# Redesigning a minibinder for a Flavobacterium DKNYY domain-containing protein

Target sequence (possibly one domain of the protein): MQFDLKDSIKLTHIKNQFYRSETGHLYEKTIAAKEIKNKLTDFTYFNGSLFQQIDPITFRPLDGWYAKDQNYVYFYRPTSGGMQLSKINNADPKTFKLLSGHYRYAKDKNYFYDESEVISGFTPSKTNLKLDRKKRVSEMSCDTKKFKFEVVD

Starting binder, 66 residues: MKVRRHDVDELIKEHKAEKFEFPDNTVYSFKEKKYRFVIIFDKNSDGADLNIRDLDTGEYSIYPVE

Structure prediction before any mutation:
Amino acid sequence: MQFDLKDSIKLTHIKNQFYRSETGHLYEKTIAAKEIKNKLTDFTYFNGSLFQQIDPITFRPLDGWYAKDQNYVYFYRPTSGGMQLSKINNADPKTFKLLSGHYRYAKDKNYFYDESEVISGFTPSKTNLKLDRKKRVSEMSCDTKKFKFEVVD
Amino acid sequence: MKVRRHDVDELIKEHKAEKFEFPDNTVYSFKEKKYRFVIIFDKNSDGADLNIRDLDTGEYSIYPVE
């Protein structure tokens, strides 16, 4: 069988591993790797089976390992064979943002998040954020509660 | 011309493509001359794709599979 190379679709880079076709479909540039008897097989490829529940028209990657569409916010974890995606229940796409210096901690108008989970006991309007010398959020405090963030190089 | 499911199934069989199993998809790959073929089947839908990479240039040709 022979494929005409001009009949392939064109992909445009959005951000990070995310690409979009001319018809608006989403693709992830990812890797497959396997080692058997000290022989490594690895290669990069484009996976077009991205996210049946995502709105591809309004989808955009955010900073860190977050993304959103007009309806939902998602946390994703890049993995071999394609990222693992989690919808963040009740996250507000309009106000959602990454905490400075992190890839897995975020906030919106209502909550703070550790990956896809709400960090209980901290209301953004009543919570003070402490920055370290590299301007990364190192700690938050609300009333008598404190939460220390793990910062990564 | 669009790539059909049976086209990629035949490529997998003919070239004895190597299988890579992942939680959300199954990937098959083989090399033919200067090209690497990668066929991806989604586990959560009927979606599939074919990648052909020219290993001399690094350029990709991407075909949705129907």
């Amino acid at each position: 069988m022979q494929f005409d190379l001009k009949d392939s679709i064109k992909l445009t880079h959005i951000k990070n591993q995310f690409y979009r076709s001319e018809t608006g479909h989403l693709y992830e540039k990812t890797i497959a790797a396997k080692e058997i008897k000290n022989k490594l097989t690895d290669f990069t490829y484009f996976n077009g089976s991205l996210f049946q529940q995502i709105d591809p028209i309004t989808f955009r990657p955010l900073d860190g390992w977050y993304a959103k569409d007009q309806n939902y916010v998602y946390f994703y974890r890049p993995t071999s064979g394609g990222m693992q995606l989690s919808k963040i229940n009740n996250a507000d796409p309009k106000t959602f943002k990454l905490l400075s210096g992190h890839y897995r901690y975020a906030k919106d108008k209502n909550y703070f998040y550790d990956e896809s989970e709400v960090i209980s006991g901290f209301t953004p309007s009543k919570t003070n954020l402490k920055l370290d010398r590299k301007k990364r959020v190192s700690e938050m405090s609300c009333d008598t509660k404190k939460f220390k963030f793990e910062v990564v190089d | 011309m669009k790539v059909r499911r049976h086209d990629v199934d035949e490529l997998i069989k003919e070239h004895k493509a190597e299988k890579f199993e992942f939680p959300d998809n199954t990937v098959y790959s083989f090399k033919e001359k200067k090209y690497r073929f990668v066929i991806i089947f989604d586990k959560n839908s009927d979606g599939a794709d074919l990648n052909i990479r020219d290993l001399d240039t690094g350029e990709y040709s991407i075909y949705p599979v129907e």

The site centred on target strands carrying Ala32, Lys34, Phe43, Tyr45 and Phe46, flanked by the target's N-terminal segment and its loops around Ser49 and Gly81. The binder met it mainly with its own strands. Every structure and binding outcome here was predicted, and none was measured.

## Round 1: Val3Ile, Phe20Trp, Phe22Ala, Asn51Ala

In the starting design, the first parent sequence, Val3 touched target Phe3, Phe20 lay across target Ala32 to Lys34, Thr41 and Phe43, and Phe22 reached target Ala32, Ser80 and Gly81. Asn51 hydrogen-bonded to the backbone of target Phe46.

The variant was a poorer predicted binder. Ile3 and Trp20 kept the old contacts, but Ala22 fell short of the target's Gly81 loop and Ala51 had no steady partner, making the alanines the likelier cause.

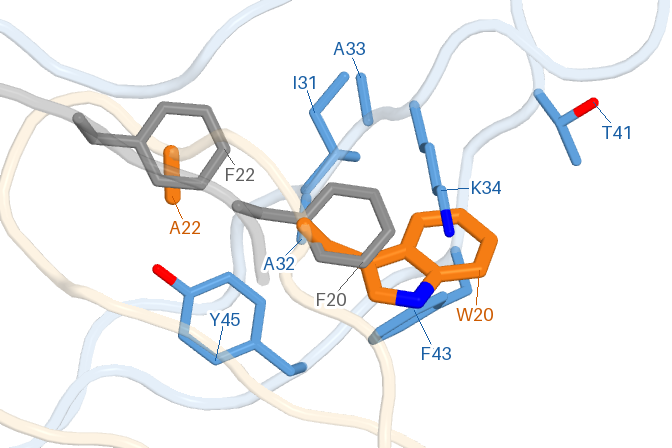
Phe20Trp and Phe22Ala by target Ala32, Lys34, Phe43 and Tyr45, with old side chains gray, new ones orange and target residues blue. Dashes in these pictures mark polar contacts in a single prediction; only those that persist from model to model count as bonds in the text.

## Round 2: Met1Glu, Phe22Met, Arg36Glu, Val38Leu

Besides Phe22, this round changed Met1, backbone-bonded to target Asp7; Arg36, resting on target Phe43; and Val38, on target Phe43 and Tyr45.

Predicted affinity was lower. Glu36 left target Phe43 and Leu38 lost target Tyr45, probably thinning the cover over these rings. An acid generally suits an aromatic face less well than arginine does.

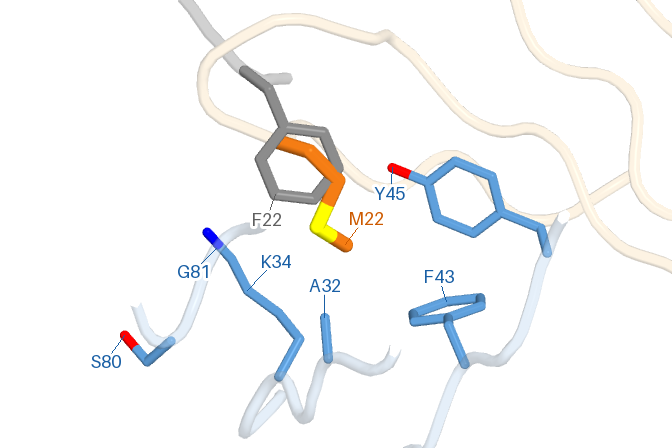
Phe22Met near target Ala32, Tyr45, Ser80 and Gly81.

## Round 3: Phe20Met, Val27Tyr, Val38Tyr, Tyr60Ser

Near Phe20, both valines sat against target Phe43 and Tyr45. Tyr60 touched target Thr44 and Phe46 and bonded to the former's backbone.

The predicted effect was strongly negative, and no reliable complex emerged. Two tyrosines may have overfilled a space suited to valines.

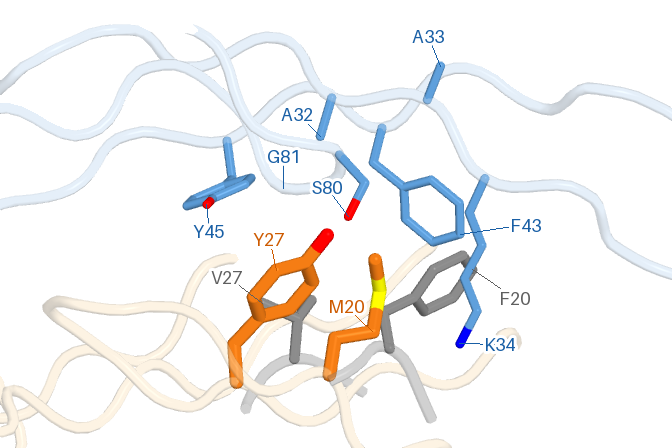
Phe20Met and Val27Tyr by target Ala32, Phe43 and Tyr45.

## Round 4: Ser29Glu, Asp42Asn

Ser29 contacted target Phe43, and Asp42 target Ser49.

Predicted affinity was essentially unchanged, and the parent sequence stayed. Both contacts survived, and Asn42 added a hydrogen bond to the backbone of target Ser49 without evident net benefit.

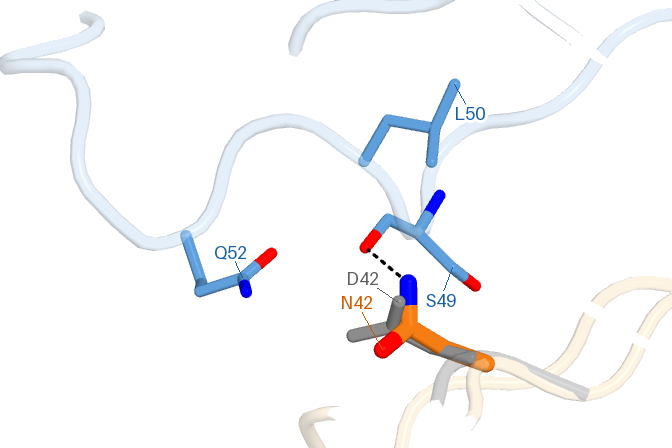
Asp42Asn beside target Ser49, Leu50 and Gln52.

## Round 5: Arg36Ser, Asp42Tyr, Tyr63Ser, Pro64Phe

Arg36 and Asp42 met target Phe43 and Ser49 respectively. Tyr63 nestled among target Phe3, Asp7 and Ser8, bonding to target Asp4's backbone, while Pro64 touched target Ile9.

This combination was predicted to bind much worse. Tyr42 gained target Gly48, but Ser36 lost its partner and Ser63 only grazed target Ile9. The serines were probably too short to replace the lost packing.

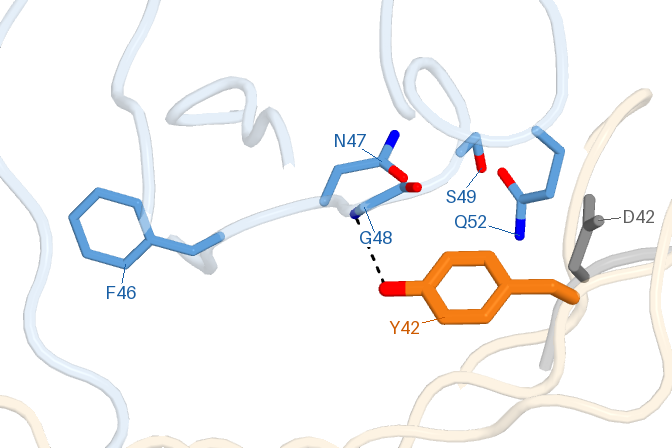
Asp42Tyr by target Gly48 and Ser49.

## Round 6: Phe20Ile, Phe22Thr, Pro23His, Ile52Val

Beside the two phenylalanines, which shared target Ala32, Pro23 brushed target Gln84. Ile52 leaned on target Phe3.

The predicted effect was negative. His23 settled against target Gln84, but Ile20 kept only target Lys34 and Phe43, Thr22 made glancing contacts and Val52 no steady ones. The smaller side chains apparently lacked reach.

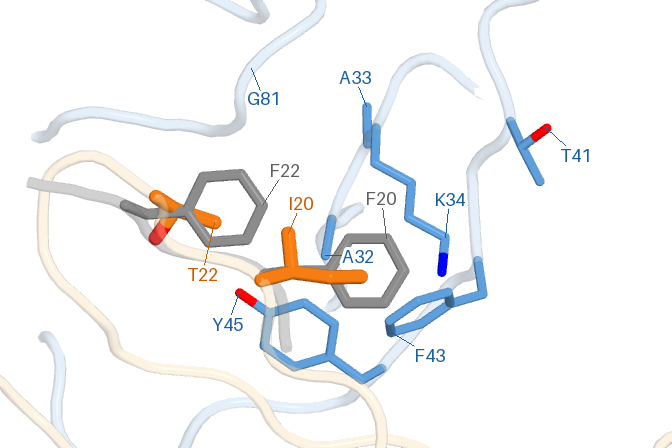
Phe20Ile and Phe22Thr near target Ala32, Lys34, Phe43 and Gly81.

## Round 7: Phe22Gln, Asn51Trp

Phe22 linked target Ala32 to the Gly81 loop, and Asn51 bonded to target Phe46.

The pair made a poorer predicted binder. Gln22 retained only target Ala32. Trp51 lay against target Leu11 and Phe46, but its own backbone-directed hydrogen bond and that of binder Tyr60 were gone, a loss that extra bulk seemingly did not repay.

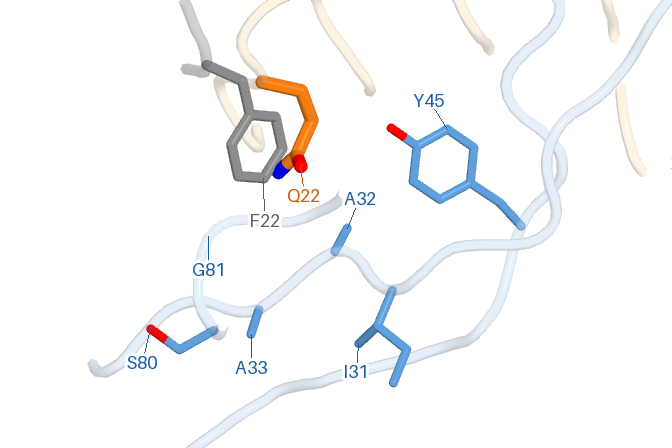
Phe22Gln near target Ala32, Ser80 and Gly81.

## Round 8: Leu50Thr, Ile62Val

Leu50 touched target Phe3. Ile62 paired backbones with target Ile9 and contacted target Ile9, Tyr27 and Phe46.

Predicted affinity fell. Thr50 still met target Phe3, while Val62 exchanged target Tyr27 for Leu11. Smaller side chains may have buried these aromatics less well, though distant bonds to target Lys34 also disappeared.

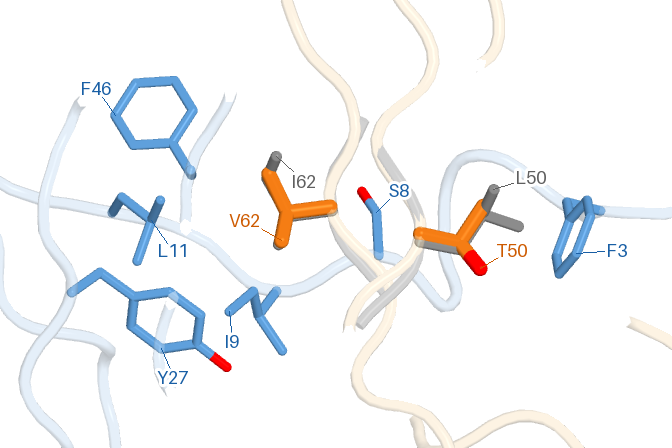
Ile62Val and Leu50Thr with target Phe3, Ile9, Tyr27 and Phe46.

## Round 9: Lys19Arg, Phe20Val, Phe22Leu, Asp49Val

Next to the phenylalanines on target Ala32, Lys19 made a backbone hydrogen bond to target Lys34. Asp49 bonded to target Tyr27 and the backbone of target Gly48.

The result was a far poorer predicted binder. Arg19 kept its bond, but Val49 could form neither of aspartate's. Val20 and Leu22 both left target Ala32, suggesting that this patch was underfilled.

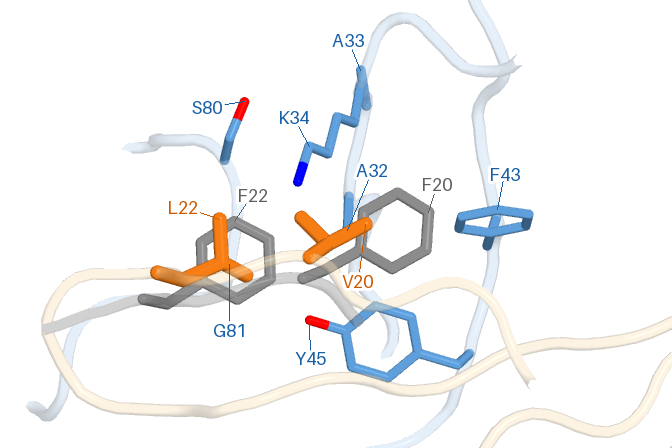
Phe20Val and Phe22Leu by target Ala32, Lys34, Phe43 and Gly81.

## Round 10: Val27Trp, Ile40Leu, Ser45Phe, Ile62Leu

Val27 and Ile40 shared target Tyr45, Ser45 bonded to target Gln52, and Ile62 adjoined target Ile9.

Predicted affinity dropped sharply, with no dependable placement of the binder. Trp27 may have crowded the interface, and three strand positions lost the beta-branching that favors sheets.

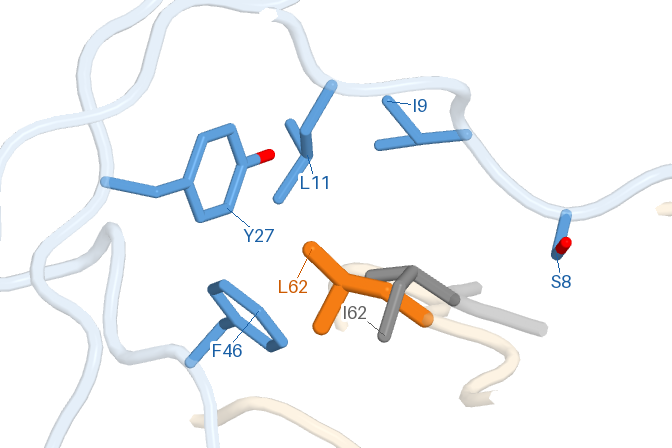
Ile62Leu among target Ile9, Leu11, Tyr27 and Phe46.

## Round 11: Val3Met, Val27Met, Ile62Tyr, Pro64Phe

Val3 met target Phe3, Val27 target Phe43 and Tyr45, and both Ile62 and Pro64 target Ile9.

The variant was predicted to bind far worse. Most of these contacts persisted, although Phe64 swung to target Ser49 and Gln52. Met27 reached target Ala32 while binder Phe20 lost it, hinting at crowding, but the contacts did not explain so large a drop.

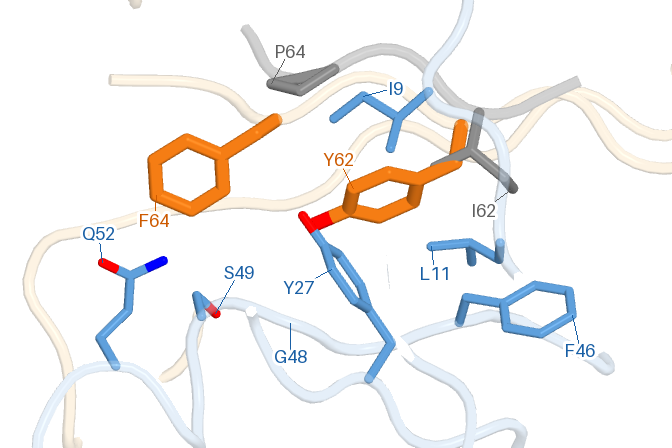
Ile62Tyr and Pro64Phe near target Ile9, Phe46, Ser49 and Gln52.

## Round 12: Phe22Thr, Asn51Ile

Phe22 covered target Ala32, Ser80 and Gly81, while Asn51 engaged target Phe46.

The predicted effect was large and negative, leaving the binding mode uncertain. Isoleucine's side chain cannot hydrogen-bond, and threonine had made little contact in round 6, so two anchors probably weakened together.

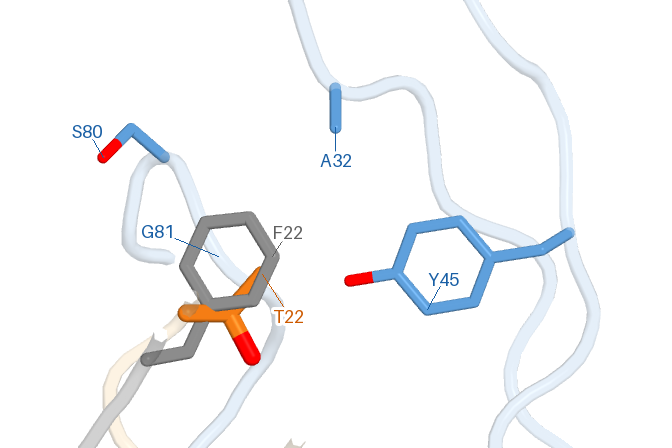
Phe22Thr by target Ala32, Tyr45 and Gly81.

## Round 13: Met1Gln, Phe22Leu, Asp24Asn, Ser45Thr

Met1 bonded to target Asp7, Phe22 reached the target's Gly81 loop, and Ser45 bonded to target Gln52. Asp24 had no steady partner.

This was a better predicted binder and became the parent sequence. Asn24 paired backbones with target Gly81, bonded to target Gly82's backbone and touched target Met83. Leu22 held target Ala32 and Gly81, Thr45 engaged target Ser49 and Leu50, and Gln1 only skimmed target Asp7. A neutral amide plausibly suited the loop's exposed backbone, though no change was isolated, and Leu22 had also appeared in round 9.

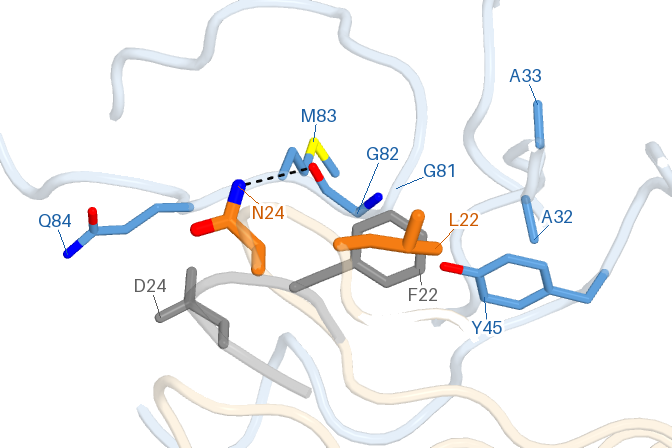
Phe22Leu and Asp24Asn with target Ala32, Gly81, Gly82 and Met83.

## Round 14: Glu18His, Phe20His, Leu22Phe, Pro64Lys

Glu18 formed a salt bridge with target Lys34, Phe20 and Leu22 shared target Ala32, and Pro64 touched target Ile9.

Predicted affinity was lower than the new parent sequence's. The salt bridge vanished, and His20 kept only target Lys34 and Phe43. Phe22 regained its original contacts, but binder Asn24 lost its bonds to target Gly81 and Gly82. Any of these losses could have contributed.

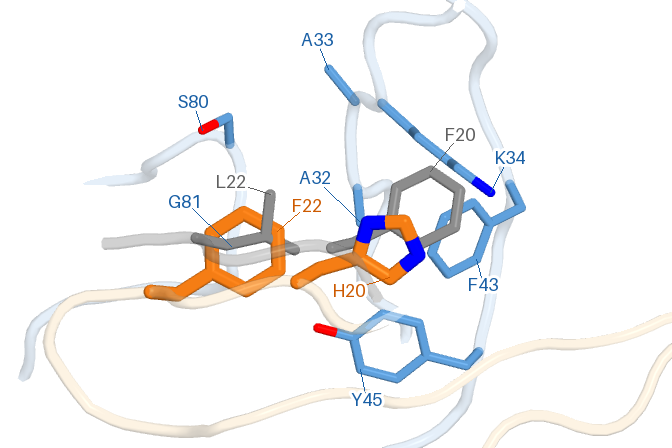
Leu22Phe and Phe20His near target Ala32, Lys34, Phe43 and Gly81.

## Round 15: Leu22Ile, Ile40Val, Asp49Ser, Tyr60Phe

Leu22 touched target Ala32 and Gly81, and Ile40 target Tyr45 and Asn47. Asp49 bonded to target Gly48 and Ser49, and Tyr60 to target Thr44's backbone.

These conservative changes were predicted to bind much worse. Phe60 lacked the bonding hydroxyl, Ser49 of the binder kept only target Gly48, and both Ile22 and binder Phe20 lost target Ala32. Several modest losses probably added up.

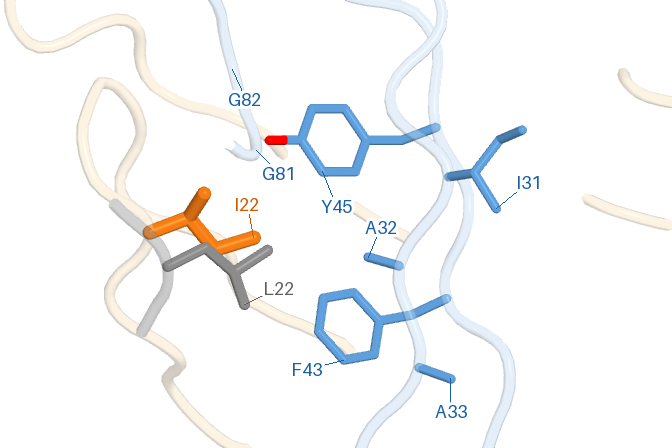
Leu22Ile by target Ala32, Tyr45 and Gly81.

## Round 16: Asp42Ser, Asn44His

In the parent sequence, Asp42 hydrogen-bonded to target Asn47 and Asn44 touched target Gln84.

Predicted affinity was higher, and both changes were carried forward. Ser42 bonded to target Ser49's backbone, while His44 lay against target Phe51 and made a backbone hydrogen bond to target Gln52. A similar bond from position 42 had brought no net gain in round 4, so the histidine's ring packing may have mattered more, though it was never tried alone.

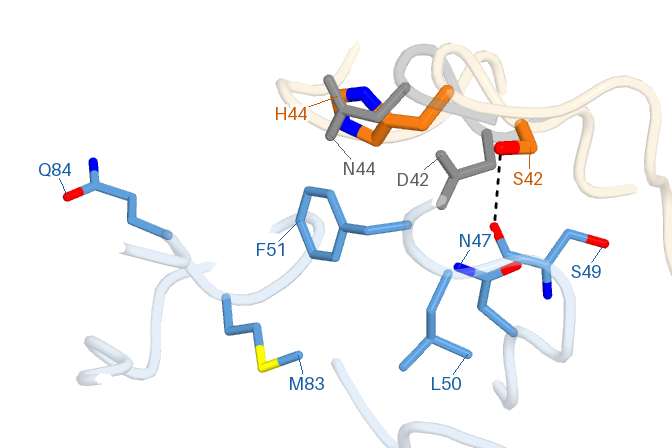
Asp42Ser and Asn44His beside target Asn47, Ser49 and Phe51.

## Round 17: Gln1Ser, Val8Phe, Pro23Val, Arg36Tyr

Gln1 touched target Asp7, Pro23 target Gly81 and Arg36 target Phe43. Val8, in the binder's helix, had no steady target contact.

The variant was a much poorer predicted binder, with no trustworthy complex to inspect. Losing proline may have loosened the binder's loop, or Phe8 may have disturbed its fold.

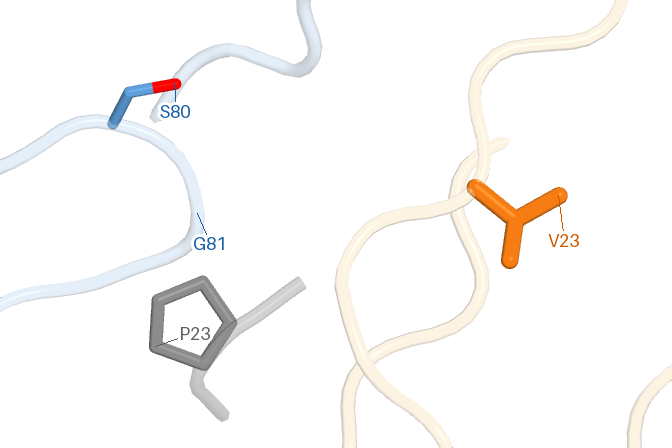
Pro23Val, laid onto the parent sequence's pose, by target Ser80 and Gly81.

## The final design

The best design came from round 16 and combined Met1Gln, Phe22Leu, Asp24Asn, Asp42Ser, Asn44His and Ser45Thr. It was predicted to bind far better than the start, with a confidently modelled interface.

Final sequence: QKVRRHDVDELIKEHKAEKFELPNNTVYSFKEKKYRFVIIFSKHTDGADLNIRDLDTGEYSIYPVE

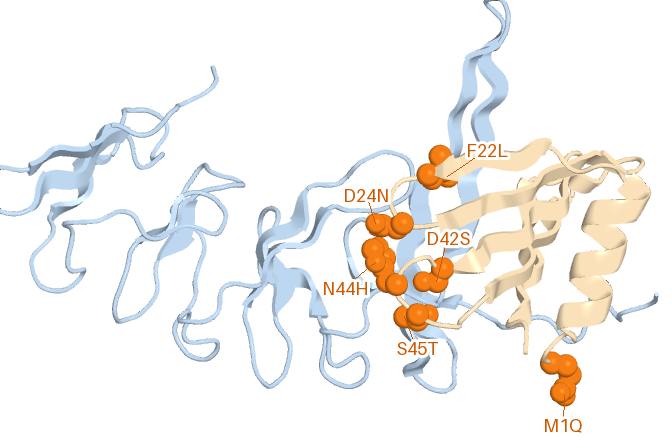
The final complex, with the target pale blue, the binder pale orange and side chains differing from the start as orange spheres.

## What this target wants from a binder

The predictions favored a fitted hydrophobic centre: binder Phe20 across target Ala32 to Lys34, and compact, branched Val27, Val38 and Ile40 against target Phe43 or Tyr45, with Arg36 alongside. Binder Leu50 and Ile52 covered target Phe3, while Ile62 and Tyr63 held the adjoining segment.

They also favored polar groups that met the target's backbone, from binder Asp49, Asn51, Tyr60 and Tyr63, and the salt bridge from binder Glu18 to target Lys34. Gains came at the loops, with binder Leu22 and Asn24 by target Gly81, small polar residues at binder positions 42 and 45, and binder His44 on target Phe51.

Changes always came in groups, so individual roles remained inferences. With that caution, the predictions argued against replacing binder Phe20, enlarging its central valines, trimming its side chains around target Phe3, or removing its hydrogen bonds to the target's backbone.